The target is a NUDIX family hydrolase from Amygdalobacter nucleatus, possibly a single domain of the full protein.

Target sequence: MNMNFAEFFNHEIDFSGTKVALIIGDKVLSTLRDDIPTIPFPDMWELPGGCREANESGFECGQREILEELGINLDKASLLWAKQYKGLVSDKNSFFAVATISQSQIDQIKFGDEGQGYKLMTFSEFLNDSNVIPGLKVRLQDYLQATNQS

The starting design was a 70-residue, three-helix minibinder: QLSYEERFEAFLERYRELIRAFRERSSGSDHGMSDFDLEELIEEAVIMFEENGDEDYLERSLARYMAASQ

This is the structural model for those sequences.
Amino acid sequence: MNMNFAEFFNHEIDFSGTKVALIIGDKVLSTLRDDIPTIPFPDMWELPGGCREANESGFECGQREILEELGINLDKASLLWAKQYKGLVSDKNSFFAVATISQSQIDQIKFGDEGQGYKLMTFSEFLNDSNVIPGLKVRLQDYLQATNQS
Amino acid sequence: QLSYEERFEAFLERYRELIRAFRERSSGSDHGMSDFDLEELIEEAVIMFEENGDEDYLERSLARYMAASQ
């Protein structure tokens, strides 16, 4: 394994939040944002995740959000990739991570109170769908290129 | 007439000023947006600028959030 997750596990890293691409085969688990005018990107497909709380590590932030949104546990052993991304005007980076999810976990999903639902999209669907948040397409593409996935 | 790059940079600087002012007014408030949420809003506003020429999207969006939080 060539990936180093030290920063992703480090509570001392100051970051704004985490998004996690949960993948199985050639598909990623996508969540649909609420269709309300008081949030960014309403009614668009995205990935689970959200804001850092307390002094969480990037991993703990992703784990908490996935538990809240999907009712399942993110395991450290499932991690494939993690990277920090700079914001346009924020002085804090955010984490983007990729992890595997099993069909058994998908079958056990209990979708939470936020958002309209979830579905599995092929990577091609996600990268080409005009209703997916563009920044997440860039981040997933970075992973696929770095790991030579198609 | 300003170049696209000059207009885009002026647009970003205006957003930095608006966000700074927003953070000052919402400091210590449960109604404030996190840095993560603000960055998502900025990303959306950049898309609206690039695709539609909308230079005021962030200001209108912050006003909606302020009104909803009262």

The site on the target comprised a strand surface around Gly17 and Gly50, two loops running from Pro37 to Pro42 and from Leu88 to Ser90, and a helix beginning at Pro134. The binder lay across it mainly through helix 2. All structures and outcomes here were computed, and none came from an assay. Each mutant was made from the best design so far, the template, and compared with it.

## Mutant 1: Glu39Asp and Glu40Arg

Glu39Asp with Glu40Arg moved predicted binding upward, and the pair became the template. The shorter Asp39 kept the hydrogen bonds to the backbone of target Leu88 and Ser90, adding bonds to the Val89 backbone and the Ser90 side chain. Arg40 swapped a salt bridge with target Arg33 for one with Glu46 and packed on Phe41, although it sat near the positive Lys19 and Arg33. Either mutation could have supplied the gain.

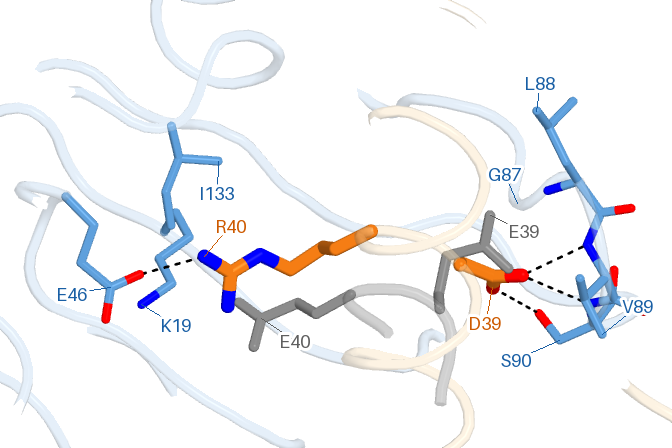
Glu39Asp and Glu40Arg near target Lys19, Glu46 and Gly87 to Ser90, with old side chains gray, new ones orange and target residues blue. The close-ups each come from a single predicted structure, whose polar contacts are dashed; the description keeps to bonds found in a majority of the models.

## Mutant 2: Asp35Asn

Asp35Asn made the binder less sticky in the model and was dropped. Asp35, at the start of helix 2, had rested against target Ser90, which Asn35 only grazed. The lost charge may also have mattered, since the aspartate had paired with target Lys92 in the starting design.

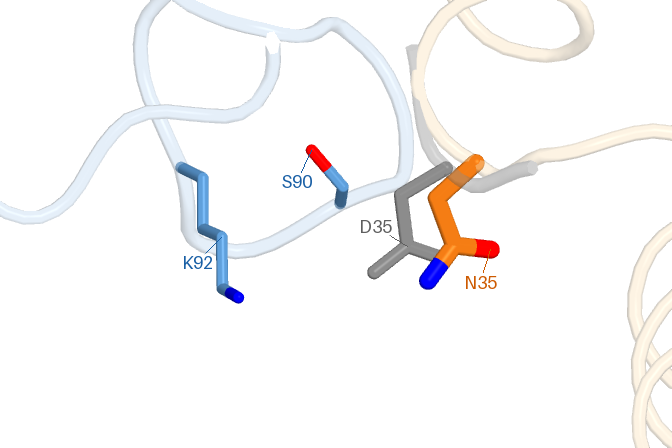
Asp35Asn beside target Ser90 and Lys92.

## Mutant 3: Ser69Asn

Ser69Asn was predicted to bind more tightly than the template and was kept. At the end of helix 3, serine had scarcely reached target Thr38. The longer amide packed against that residue and hydrogen-bonded to its backbone, while binder Tyr65 gained contact with target Pro40. The extra reach probably secured this end of the helix.

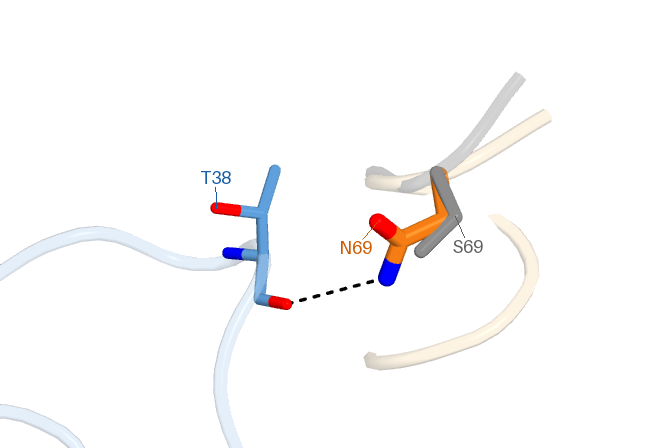
Ser69Asn beside target Thr38.

## Mutant 4: Phe36Leu

Phe36Leu sent predicted binding sharply downward and was discarded. Phe36, on helix 2, had lain against target Ser16, Gly17, Lys19, Gly50, Cys51 and Ser94; with leucine, the binder could not be placed reliably. Glycines leave backbone exposed, and a flat ring presumably covered that surface better than a smaller, branched side chain.

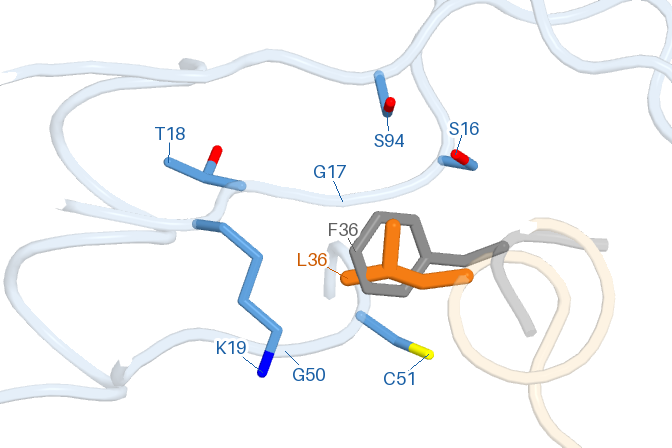
Phe36Leu among target Ser16, Gly17, Lys19, Gly50, Cys51 and Ser94.

## Mutant 5: Arg40Lys

Arg40Lys left the modelled binder far less sticky, and arginine stayed. Arg40 had packed on target Phe41 and paired with Glu46, whereas the lysine mutant had no dependable binding mode. Positive charge alone was evidently insufficient. Lysine's more concentrated charge may have been harder to accommodate near target Lys19 and Arg33.

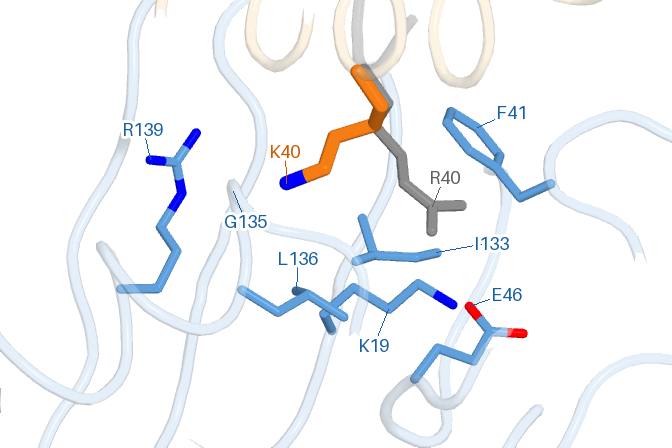
Arg40Lys near target Lys19, Phe41, Glu46 and Leu136.

## Mutant 6: Phe36Leu and Arg40Ala

Phe36Leu with Arg40Ala was predicted to be much looser than the template and was rejected. It removed both the ring on the target's strands and the arginine against target Phe41 and Glu46, and no convincing complex emerged. Phe36Leu had done as much alone, so the alanine's effect could not be read.

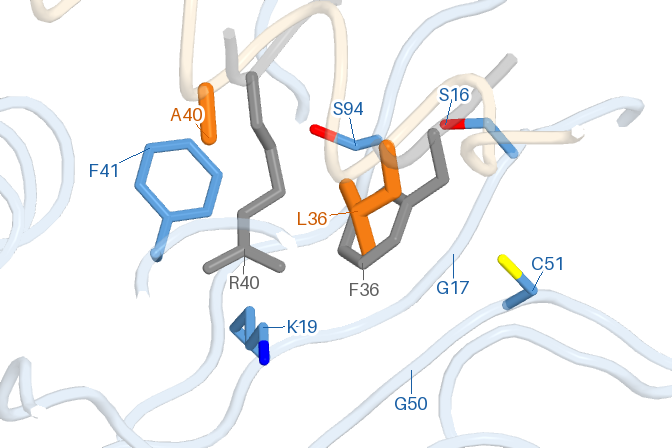
Phe36Leu and Arg40Ala near target Gly17, Lys19, Phe41 and Gly50.

## Mutant 7: Ile19Ala

Ile19Ala moved predicted binding in neither direction and was not adopted. From helix 1, alanine still touched target Val89 as isoleucine had, and binder Arg16 gained a hydrogen bond to the backbone of target Leu88. The larger side chain seemed dispensable in this template.

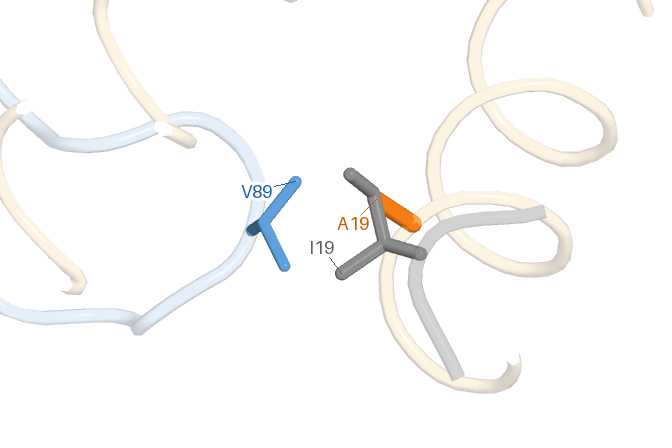
Ile19Ala beside target Val89.

## Mutant 8: Glu44Ala

Glu44Ala made the binder stickier in the model and was carried forward. Both side chains packed from helix 2 on target Phe41 and Pro134, so the likely benefit was removing a bulky, charged group from a nonpolar patch. Binder Phe8, Glu43 and Arg64 gained contacts with target Leu88, Gly135 and Pro37, respectively, although Asp35 lost its salt bridge to target Lys92.

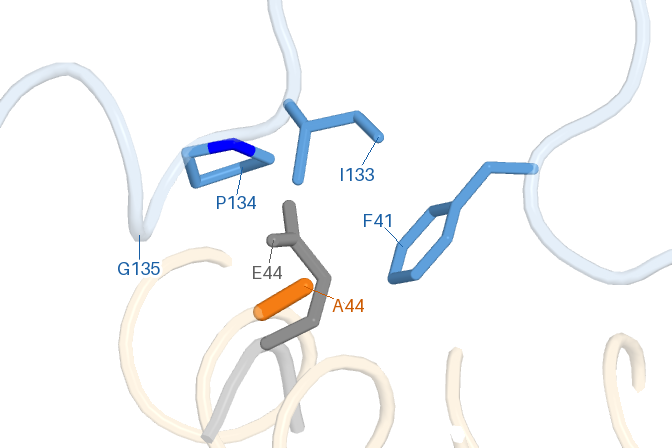
Glu44Ala against target Phe41 and Pro134.

## Mutant 9: Leu38Val and Ala68Thr

Leu38Val with Ala68Thr was predicted to be looser than the template, and neither was kept. Val38, on helix 2, retained leucine's contact with target Val89. On helix 3, Ala68 had packed on target Pro37 and Thr38; threonine hydrogen-bonded to the Pro37 backbone but lost Thr38. Binder Tyr65 also lost target Pro40, and Asn69 its hydrogen bond. That suggested a disturbed helix 3, though the pair did not isolate the cause.

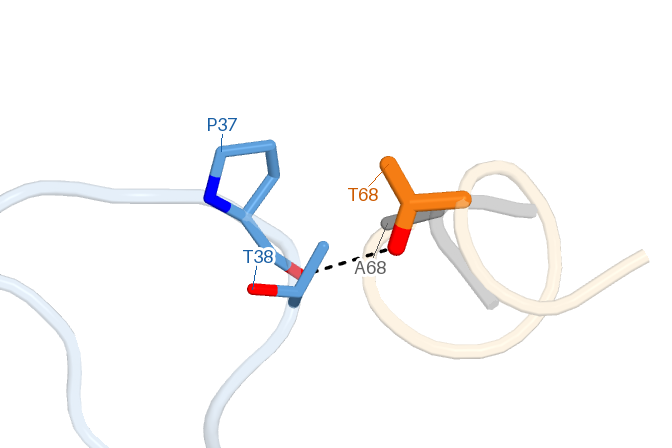
Ala68Thr beside target Pro37 and Thr38.

## Mutant 10: Ile47Leu

Ile47Leu left predicted binding level, so the template stood. Leucine preserved the contact from helix 2 to target Pro134 and also reached Val138. This patch apparently accepted either aliphatic shape.

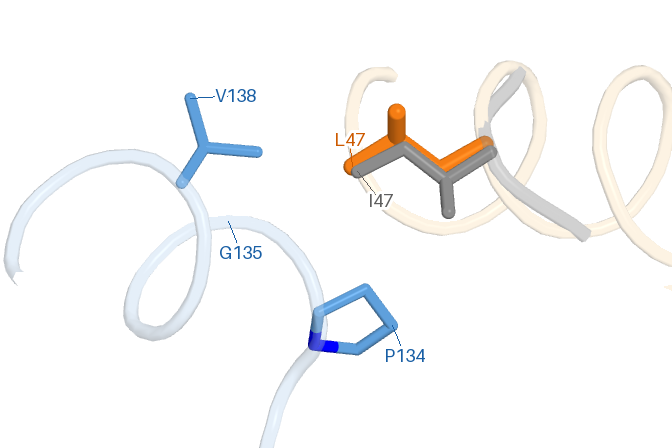
Ile47Leu near target Pro134, Gly135 and Val138.

## Mutant 11: Leu12Ile

Leu12Ile left the modelled binder about as sticky as before and was set aside. Leu12, on helix 1, had only brushed target Leu88 and Val89, and isoleucine made no persistent contact. The position seemed peripheral.

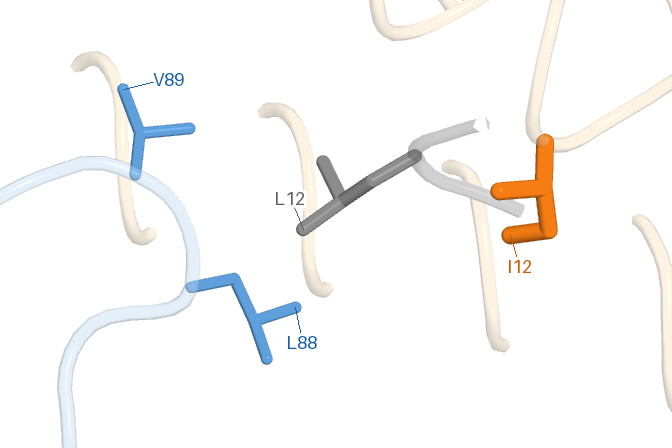
Leu12Ile near target Leu88 and Val89.

## Mutant 12: Asp39Phe

Asp39Phe was predicted to be far looser than the template and was discarded. Asp39 had nestled against target Gly87 and Leu88, hydrogen-bonding to Ser90 and to the backbone of Leu88 and Val89. The mutant could not be positioned with confidence. A phenyl ring cannot replace those bonds and was probably too large for the loop.

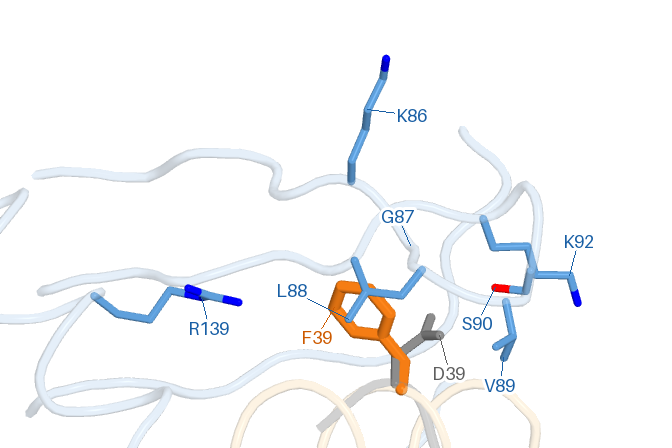
Asp39Phe laid onto the template's pose, beside target Gly87 to Ser90.

## Mutant 13: Ala44Leu

Ala44Leu moved predicted binding downward, and alanine stayed. Leucine kept target Phe41 and Pro134 and added Met44, but binder Phe8, Glu43 and Arg64 lost contacts with target Leu88, Gly135 and Pro42, respectively. Alanine had now outperformed both a charged and a hydrophobic larger residue, suggesting that small size let helix 2 seat properly.

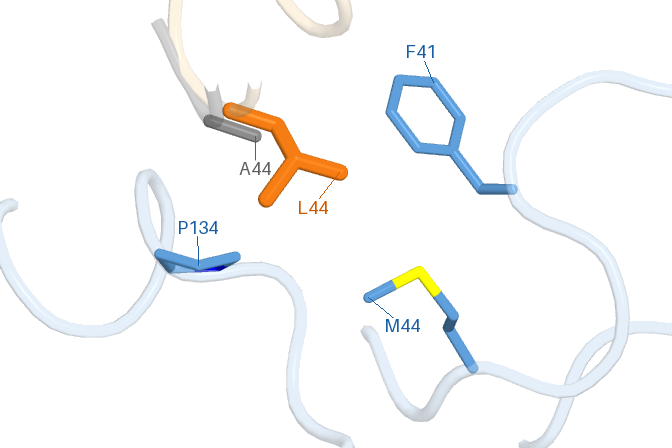
Ala44Leu against target Phe41, Met44 and Pro134.

## Mutant 14: Arg40Met and Ile42Ala

Arg40Met with Ile42Ala made the binder stickier in the model and became the template. Met40 gave up the salt bridge to target Glu46 but escaped the like charges of Lys19 and Arg33, packing on Phe41, Gly135 and Leu136. Ala42, also on helix 2, barely met target Leu88 and Val89, where isoleucine had packed. Binder Asp35 regained its salt bridge with target Lys92, while Asp39 lost its bond to Leu88. A flexible, neutral chain plausibly suited position 40, but neither mutation was tested alone.

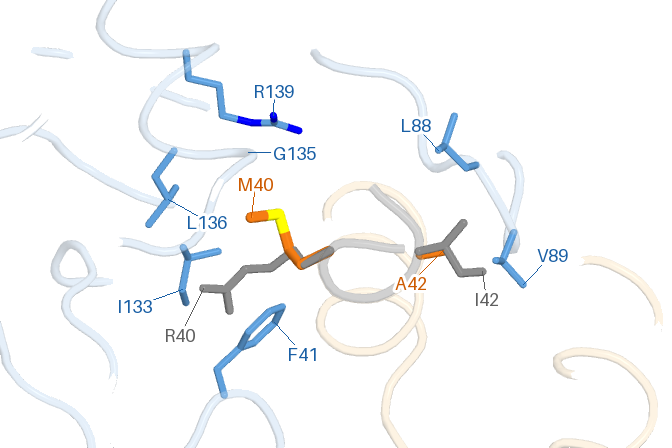
Arg40Met and Ile42Ala near target Phe41, Leu88, Val89, Gly135 and Leu136.

## Mutant 15: Ile19Ala

Ile19Ala, made on the new template, was predicted to be looser and was dropped. Both side chains again touched target Val89, so the contacts did not explain the difference from mutant 7. Perhaps, with binder Ile42 already trimmed, a second truncation left too little hydrophobic bulk around that valine.

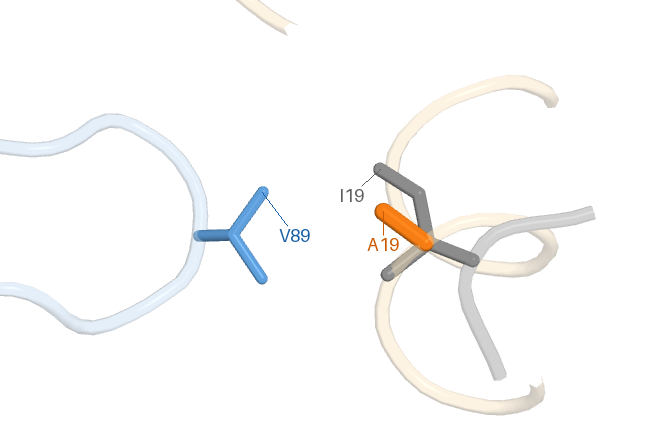
Ile19Ala beside target Val89.

## Mutant 16: Arg23Lys and Gly32Pro

Arg23Lys with Gly32Pro produced no clear shift in predicted binding and was not retained. Lysine packed from helix 1 on target Val89 as arginine had, and binder loop position 32 had no lasting target contact with either residue. Binder Arg64 lost a hydrogen bond to the backbone of target Ile39 without evident cost.

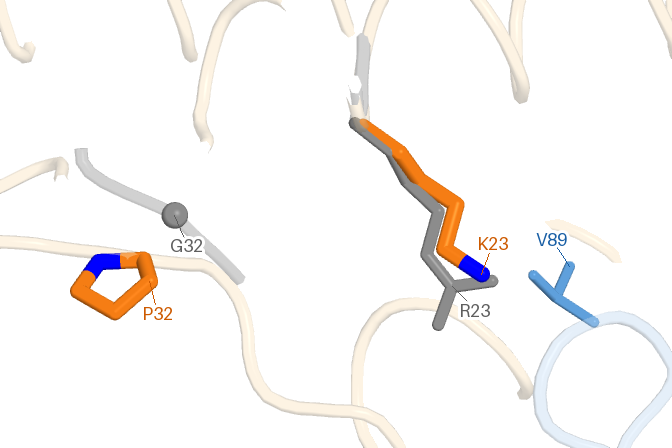
Arg23Lys and Gly32Pro, with target Val89.

## Mutant 17: Arg23Phe and Val46Ala

Arg23Phe with Val46Ala left the modelled binder less sticky, and the template stood. Phe23 still packed on target Val89, and position 46 on helix 2 only skimmed target Leu88, before and after. Binder Ala42 gained contact with that leucine while Met40 lost target Gly135, hinting that helix 2 had shifted. Neither mutation could be singled out.

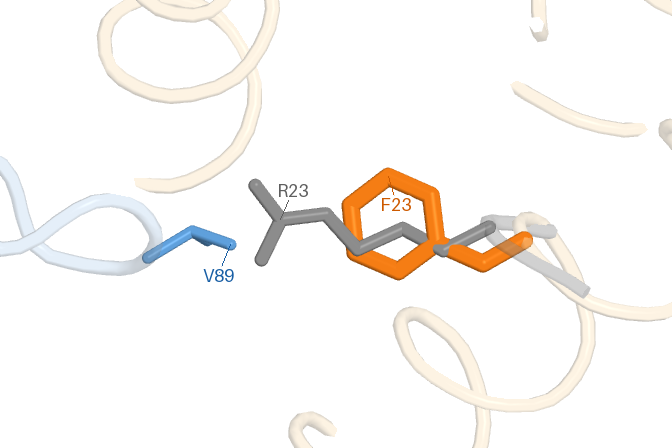
Arg23Phe beside target Val89.

## Mutant 18: Tyr57Trp

Tyr57Trp was predicted to be indistinguishable from the template and was not kept. On helix 3, tyrosine had made glancing contact with target Phe41 and Met44. The larger indole packed on Phe41, apparently to little effect.

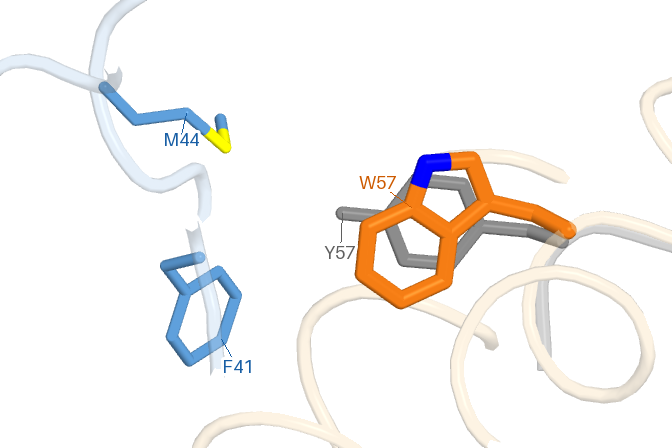
Tyr57Trp near target Phe41 and Met44.

## Mutant 19: Leu38Val

Leu38Val alone left predicted binding essentially unchanged, and leucine stayed. Valine maintained the contact with target Val89, and binder Asp39 recovered its hydrogen bond to the backbone of target Leu88. This pointed toward Ala68Thr as the liability in mutant 9, although the template had changed since then.

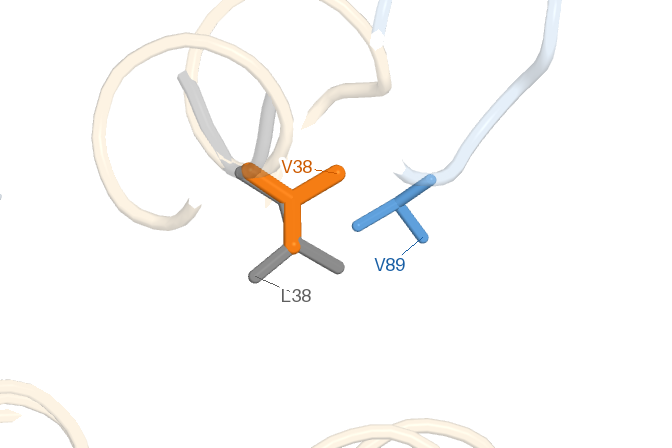
Leu38Val beside target Val89.

## The overall best design

Mutant 14 was the best design, with a confidently modelled interface and far better predicted binding than the start. Its net mutations were Glu39Asp, Glu40Met, Ile42Ala, Glu44Ala and Ser69Asn.

Final sequence: QLSYEERFEAFLERYRELIRAFRERSSGSDHGMSDFDLDMLAEAAVIMFEENGDEDYLERSLARYMAANQ

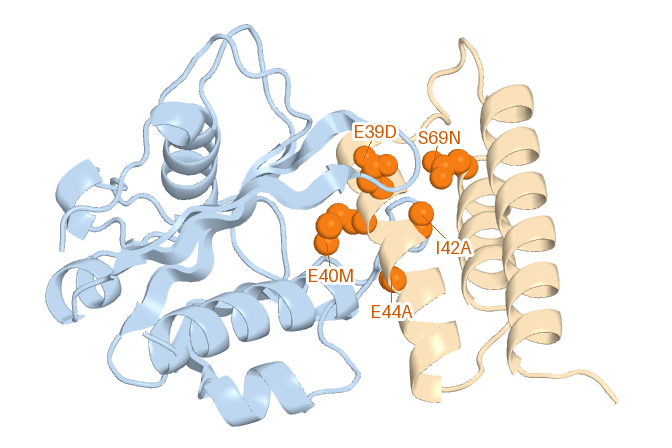
The final complex, with the target pale blue, the binder pale orange and side chains that differ from the start as orange spheres.

## What this target wants

The predictions favored an interface carried by helix 2: phenylalanine at 36 on the target's glycine-lined strands, aspartate at 39 bonding to the target loop around Ser90, and aspartate at 35 near target Lys92. They favored alanine at 44 against target Phe41 and Pro134, and methionine at 40 against target Phe41 and Leu136, though the methionine was tested only alongside Ala42. On helix 3 they favored asparagine at 69 and, less certainly, alanine at 68, both against target Thr38. On helix 1, Ile19 was worth keeping against target Val89 in the final template.

Conservative swaps at binder positions 12, 23, 38, 47 and 57 made little predicted difference. The predictions argued most strongly against leucine at 36, phenylalanine at 39 and lysine at 40, and also against asparagine at 35 and larger side chains at 44, even one that reached more of the target.